The target is Activator of Hsp90 ATPase homologue 1/2-like C-terminal domain-containing protein, from Pseudomonadota.

Target sequence: MPYATLCDQITIATPAPAVWNALVDRDKSRIWAGADFATDWQPGSSLVLTPLIVGKKSADKGEVLRAIAPDILSYRVLPRVSGLPDLPENYSLITIRLAETAGQTRLEVTHSVPASPVRRGKNFEIGPDSGRNHVAFYWRSTLPLLRDLVENRDTMALRIARHAARQ

Starting minibinder sequence: DEEDEEDEEEEAIALRFLQEQFLQLFMLLFKMIKFLKYLKKKMEDDEDSEEIEEEISEIEKMIVENVKEMIEILEQMKKVKKR

A model of the two together, with the target as the first chain:
């Protein structure tokens, strides 16, 4: 199955268990990820991801694959906006790895999406990387929020995110 | 005609990727506007402060940059539709 894969990373000045807590804590994920992760984070369990702004009608169906605290968190989701059939090859795969050195944690995310067929029109091109660019934008905006949250930084981006998460 | 149907499908898929990118920017814009409204109300209800005014100026700059990115996506959508 061809996939387009995003890899991104960030270093967080906090031990890995604290980063792990922010990844799996439902209240914290509402802040940094802008979404509600309804799951118990047990391998094989269902996952329902609901973006806070657009609500339950835009919820993504998913499944937890790995959860080995504090090292590896992996899950798959079928984004509702994809419009693709509920088949394994249409799921996006997310893997987050934490590595702690000297009280700091390197977080690496790999986010694989089904590759798009190469399409070229007169004024545009859609190719295998189009989905990767989409998810790259998501992680570029949310990873700094996760760092700010876990490090207790007082940034404008985090203030905005906390305010949006209040219900 | 099969060729015309394939062109319409390719156009729809290209637009869908652009629409997903636009949606992400729209959701961020919405969060920023909500927070801007909160700050403006805070300034009206409380004593004016230079700190709140600076925060408002900062988020307004962030909003402008976000809107610039959204406009770029809209221009790409226009190219796909061959306007």
């Amino acid at each position: 199955m061809p996939y387009a894969t995003l890899c991104d990373q960030i270093t967080i000045a906090t031990p890995a268990p604290a980063v792990w807590n922010a990844l799996v804590d439902r209240d914290k994920s509402r802040i940094w990820a802008g979404a509600d992760f309804a799951t118990d984070w047990q391998p094989g369990s269902s996952l329902v991801l609901t973006p806070l702004i657009v609500g339950k009608k835009s919820a993504d169906k998913g499944e937890v694959l790995r959860a080995i605290a504090p090292d590896i968190l992996s899950y798959r989701v079928l984004p509702r906006v994809s419009g693709l059939p509920d088949l394994p090859e249409n799921y996006s795969l997310i893997t987050i790895r934490l590595a702690e050195t000297a009280g700091q944690t390197r977080l690496e995310v790999t986010h694989s999406v089904p590759a798009s067929p190469v399409r070229r029109g007169k004024n545009f091109e859609i190719g295998p990387d189009s989905g990767r660019n989409h998810v790259a934008f998501y992680w570029r905006s949310t990873l700094p929020l996760l760092r700010d949250l876990v490090e207790n930084r007082d940034t404008m981006a985090l203030r905005i995110a906390r305010h949006a998460a209040r219900q | 005609d099969e060729e015309d149907e394939e062109d319409e499908e390719e156009e729809a898929i290209a637009l869908r990727f652009l629409q997903e990118q636009f949606l992400q920017l729209f959701m961020l814009l919405f969060k920023m506007i909500k927070f801007l409204k909160y700050l403006k109300k805070k300034m009206e209800d409380d004593e004016d402060s230079e700190e709140i005014e600076e925060e408002i100026s900062e988020i307004e700059k962030m909003i402008v940059e976000n809107v610039k990115e959204m406009i770029e996506i809209l221009e790409q959508m226009k190219k796909v539709k061959k306007r």

Every structure and every effect on binding described here is a computer prediction, not a measurement.

## Variant 1

The starting design, our first baseline, receives E6N, E9K, I13R and E55I. Of these binder residues, only E55 on helix 2 steadily engages the target, lying against its M156 and forming a salt bridge with its R159.

The binder's predicted hold on the target becomes far looser, and no reliable complex emerges. Losing the salt bridge may contribute, but so may the added positive charge on helix 1.

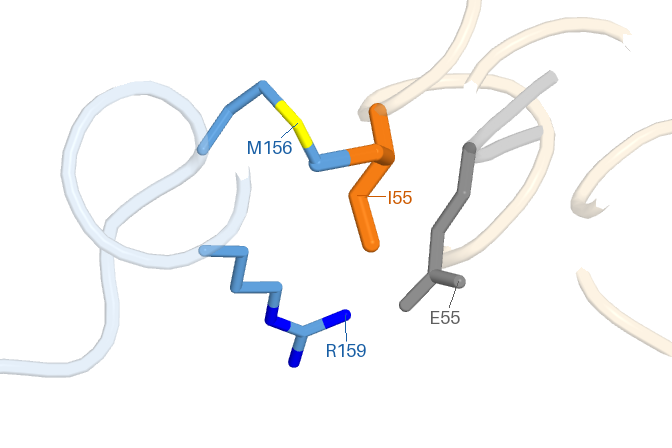
Binder mutation E55I beside target M156 and R159, with the old side chain in gray, the new one in orange and target residues in blue. These views use one predicted model apiece and draw its polar contacts as dashes; the description keeps to bonds found in a majority of the models.

## Variant 2

The mutations are R16S, K31V and I59W. In the baseline, binder R16 touches target S82, binder K31 meets target I53 and A164, and binder I59 rests on target I160.

The combination is predicted to weaken binding greatly. With no trustworthy placement to inspect, I can only suspect that tryptophan is too bulky beside target I160, or that valine lacks lysine's reach.

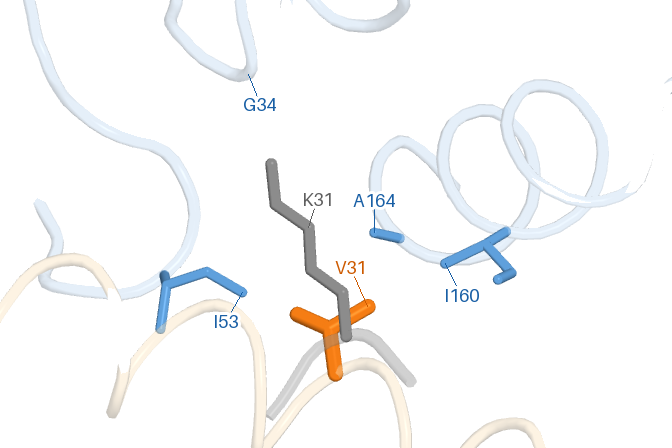
K31V near target G34, I53, I160 and A164, with the variant superimposed on the baseline pose.

## Variant 3

Here we have K34S, E55Q and E69F. Binder E55 pairs with target R159, while binder K34 and E69 only graze target H163 and F137, respectively.

The computed result is about level with the baseline, so nothing carries forward. Binder Q55 stays against target M156 and hydrogen-bonds to target R159. Binder S34 hydrogen-bonds to target H163, and binder F69 finds no lasting partner. A neutral hydrogen bond can apparently replace the salt bridge, at least in this company.

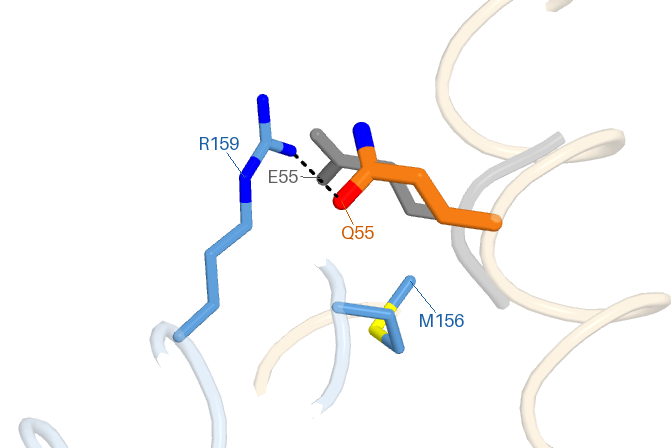
E55Q with target M156 and R159.

## Variant 4

Q24N shortens a helix 1 side chain by one methylene. The original glutamine hydrogen-bonds to target H134 and lies against both that ring and target F137.

The modelled hold is looser, and the baseline stands. Asparagine keeps its interactions with target H134 but loses target F137. Since the amide is preserved, reaching that aromatic ring is probably what matters.

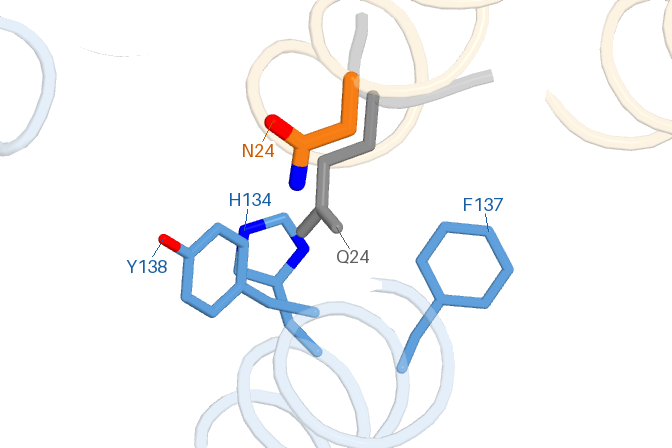
Q24N with target H134, F137 and Y138.

## Variant 5

I13Y, R16Q and E20S fall on successive turns of helix 1. Binder I13 has no stable partner, binder R16 touches target S82, and binder E20 sits against target V81 and H134.

Binding is predicted to stay about the same, and the mutations are set aside. Binder Y13 reaches target I126 and hydrogen-bonds to target S116. Binder Q16 and S20 hydrogen-bond to the target's V81 backbone and H134, respectively, while binder M27 loses target V54. The new interactions may simply offset the packing given up.

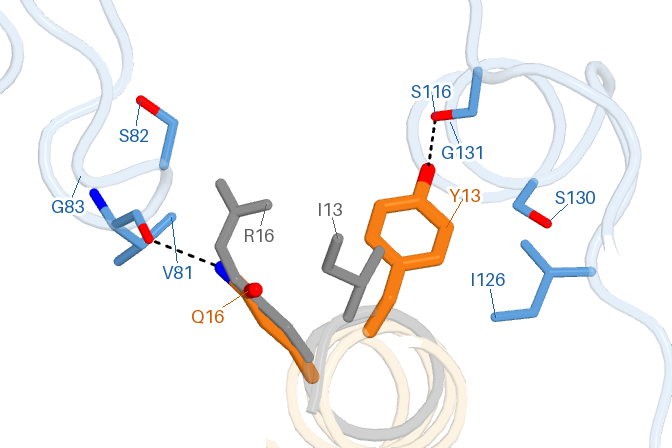
I13Y and R16Q near target V81, S82, S116 and I126.

## Variant 6

This variant combines R16E, L23V and I59R. Binder R16 contacts target S82, binder L23 just brushes target V54, and binder I59 leans on target I160.

The prediction is a large regression from the baseline, with no dependable binding mode. Putting a charged arginine against hydrophobic target I160 is a plausible cause, though I cannot separate it from the other mutations, including the charge reversal at binder position 16.

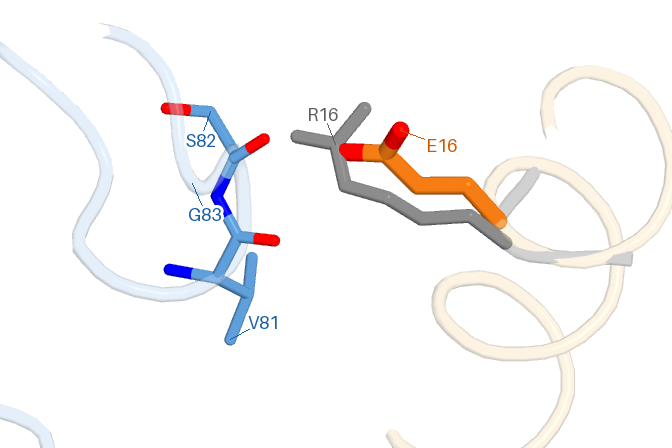
R16E near target V81, S82 and G83, with the variant overlaid on the baseline pose.

## Variant 7

Next come E6Q, E20T and K31Y. Binder E6 makes no sustained contact, binder E20 meets target V81 and H134, and binder K31 lies against target I53 and A164.

The expected hold is much looser, and the binder's placement becomes uncertain. Tyrosine may fit badly where a slender, flexible lysine lay, and beta-branched threonine is a relatively poor helix former.

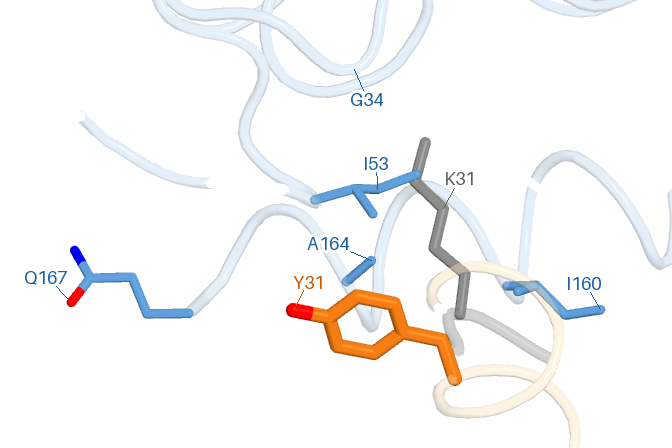
K31Y among target G34, I53, I160, A164 and Q167.

## Variant 8

L23F accompanies E55S and E58Y. Binder L23 skims target V54, both glutamates touch target M156, and binder E55 also pairs with target R159.

These mutations are predicted to weaken binding sharply, leaving no convincing complex. Serine may be too short to serve target M156 and R159 as glutamate and glutamine do, although either new aromatic ring could also be responsible.

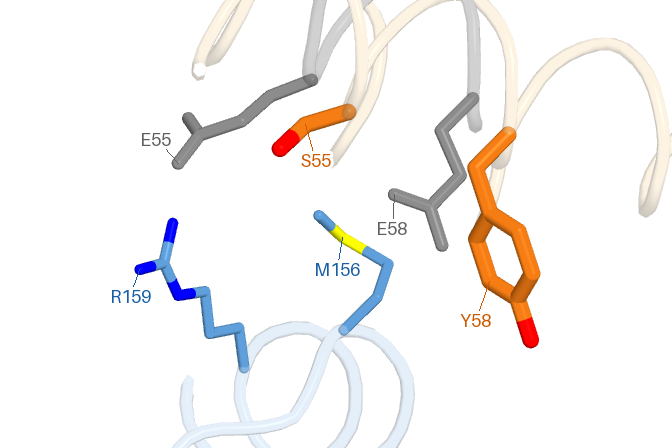
E55S and E58Y beside target M156 and R159.

## Variant 9

F17M, Q24F and K31Y all alter helix 1. Binder F17 covers target S116, S130 and G131, binder Q24 engages target H134 and F137, and binder K31 touches target I53 and A164.

In the calculation this falls far below the baseline, without a well-defined pose. K31Y is shared with variant 7, which makes it a suspect, though it is never tested alone. Removing the flat ring at binder position 17 could also cost packing.

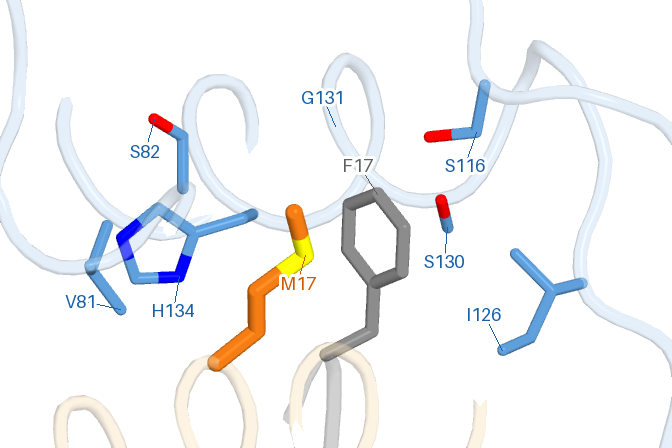
F17M near target V81, S116, S130, G131 and H134.

## Variant 10

The mutations are E10Q, F35L, E55Y and E58D. Binder E10 forms a salt bridge with target R119. Binder F35 nestles among target M156, R159, I160 and H163, on the patch that binder E55 and E58 also touch.

The predicted grip is far looser, and no credible arrangement is found. Both salt-bridging glutamates disappear while a well-surrounded ring becomes a smaller side chain, so the damage may be cumulative.

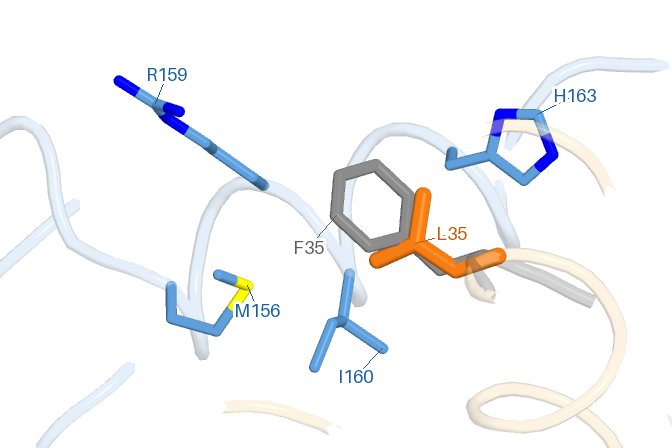
F35L among target M156, R159, I160 and H163, with the variant placed on the baseline pose.

## Variant 11

Y38F removes the hydroxyl from a helix 1 ring that rests against target H163.

Binding is predicted to be essentially unchanged, so the baseline keeps its tyrosine. Phenylalanine makes the same contact, suggesting that the ring does the work and the hydroxyl adds little.

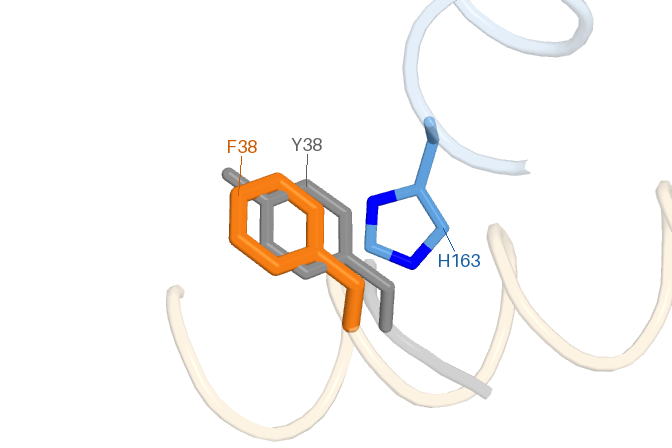
Y38F beside target H163.

## Variant 12

Here E10V, Q21A, Y38V and M62H come together. Binder E10 pairs with target R119, and binder Q21 lightly touches target N133 and H134. Binder Y38 meets target H163, while binder M62 lies across target M156 and I160.

The computed outcome is a steep drop from the baseline, with no pose reliable enough to interpret. The lost charge pair, the missing ring and a polar histidine on a hydrophobic patch are all reasonable explanations.

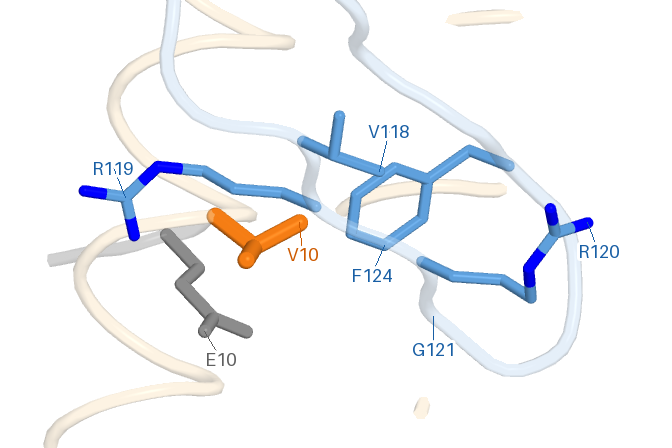
E10V near target V118, R119 and F124, with the variant superimposed on the baseline pose.

## Variant 13

E20Q removes the charge from the binder side chain lying against target V81 and H134.

The modelled hold is neither appreciably tighter nor looser, and the baseline stays. Binder Q20 touches target S82 and H134, while binder R16 picks up target L84 and binder L23 picks up target V81. The negative charge seems dispensable at this side-chain length.

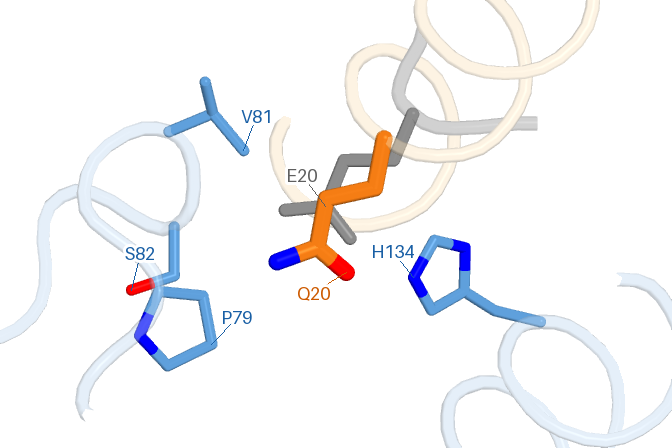
E20Q with target P79, V81, S82 and H134.

## Variant 14

M27S puts a small polar residue on helix 1, where methionine lies against I53 and V54 in a target loop.

The mutation is predicted to strengthen binding, and this variant becomes the baseline. Serine still touches target I53 and adds a hydrogen bond to the backbone of target L52. Binder F30 moves from target I53 to V54, and binder K31 also loses target I53. My reading is that this loop is better suited by a short side chain that can bond to its main chain than by hydrophobic bulk.

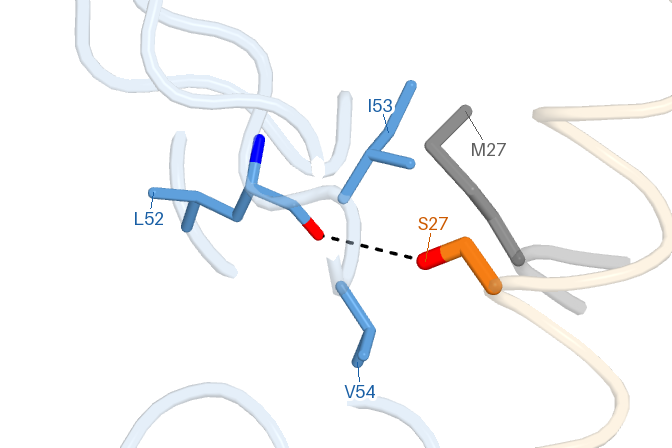
M27S beside target L52, I53 and V54.

## Variant 15

The new baseline receives I13V, S27R, Y38D and K79P. Binder I13 has no regular partner, binder S27 engages target L52 and I53, binder Y38 rests on target H163, and binder K79 grazes target N123 and F124.

The prediction is a major step back, and the baseline is retained. The binder shifts, and of the new residues only D38 holds a contact, a hydrogen bond to target H163. Arginine probably cannot fit where serine met the loop, and proline may disturb the end of helix 2.

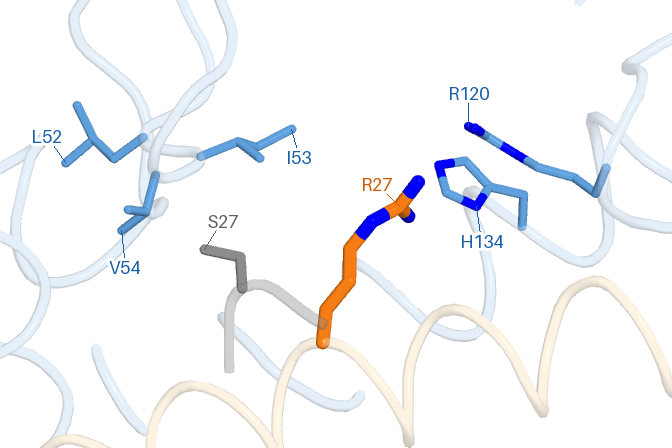
S27R with target L52, I53, V54, R120 and H134.

## Variant 16

The mutations are F17Y, Q24F and I59V. In the current baseline, binder F17 touches target S130, G131 and H134, binder Q24 touches target F137, and binder I59 touches target I160.

The predicted hold is tighter, and all three carry forward. Binder Y17 keeps the old contacts and adds target V81, while binder F24 spans target F137 and S141. Binder V59 moves to target M156, and binder M62 gains target A157.

Aromatic packing against target F137 would agree with variant 4, but no single mutation can take the credit. Q24F also appears in variant 9, so that loss probably reflects its companions or the earlier background.

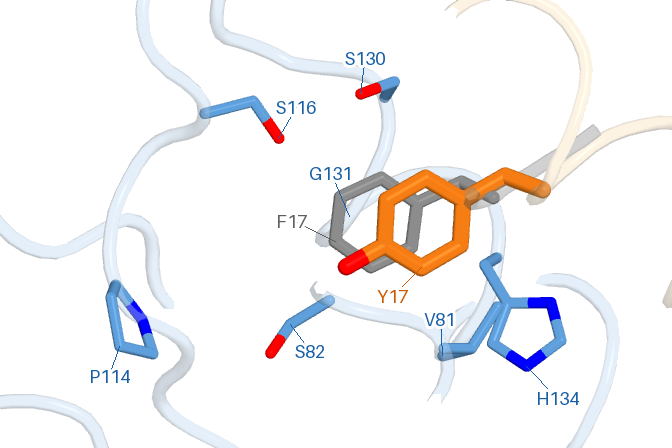
F17Y near target V81, S116, S130, G131 and H134.

## Variant 17

This variant adds I13Y, E20D, Q21K and F30I. Binder I13 still lacks a steady partner, while binder E20, Q21 and F30 touch target V81, F137 and V54, respectively.

The computed result improves on the baseline, and the mutations are kept. Binder Y13 lies against target R119 and I126. Binder D20 retains target V81, forms a salt bridge with target K56, and both touches and hydrogen-bonds to target H134. Binder K21 stays on target F137, whereas binder I30 has no persistent contact.

The shorter acid may position its carboxylate better than glutamate does, but that is an inference from a combined change. I13Y also occurs in variant 5 without a net gain, so its contribution remains uncertain.

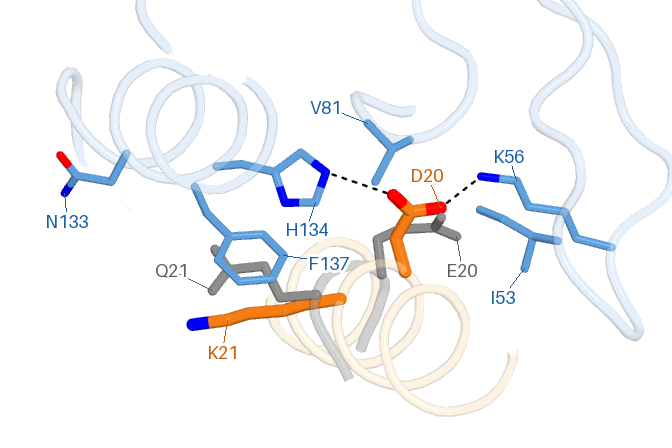
E20D and Q21K near target K56, V81, H134 and F137.

## The resulting design

Variant 17 is the best design overall, with predicted binding far better than at the start. It carries I13Y, F17Y, E20D, Q21K, Q24F, M27S, F30I and I59V.

Final sequence: DEEDEEDEEEEAYALRYLQDKFLFLFSLLIKMIKFLKYLKKKMEDDEDSEEIEEEISEVEKMIVENVKEMIEILEQMKKVKKR

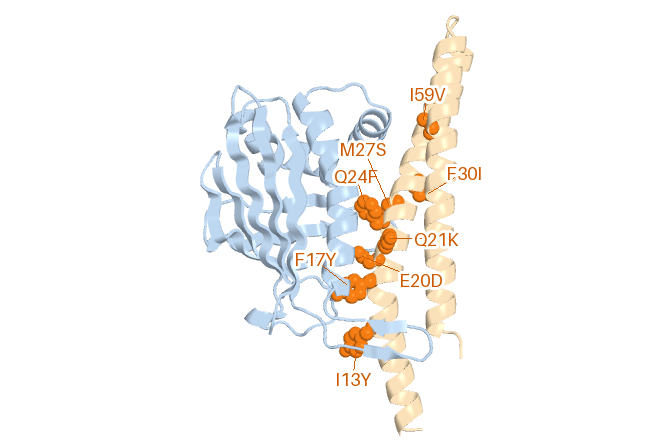
The whole final complex, with the target in pale blue, the binder in pale orange and side chains that differ from the start as orange spheres.

## What this target wants

Along helix 1, the predictions favor aromatic rings interspersed with well-placed polar groups. Binder Y17 covers target V81, G131 and H134, binder F24 and L25 meet target F137, and binder Y13 and A14 lie against target I126. Acids at binder positions 10 and 20 pair with target R119 and K56, respectively. Position 24 seems to need enough reach to meet target F137.

At binder position 27, they favor a small hydrogen-bonding residue, and M27S is the only gain traced to a single mutation. In the final model the serine bonds to the backbone of target V54 rather than L52, so access to the loop's main chain may matter more than the exact partner.

Against the target helix from M156 to A164, they favor hydrophobic binder residues M32, F35, V59 and M62, with a tyrosine or phenylalanine ring at position 38. Binder position 55 appears to suit glutamate or glutamine, either of which reaches target R159.

The predictions argue most directly against shortening binder position 24 to asparagine. Other warnings come only from combined mutations and are less certain. On the binder, they disfavor tryptophan or arginine at 59, valine or tyrosine at 31, arginine at 27, isoleucine, serine or tyrosine at 55, losing the acid at 10, and giving up the rings at 17, 35 or 38.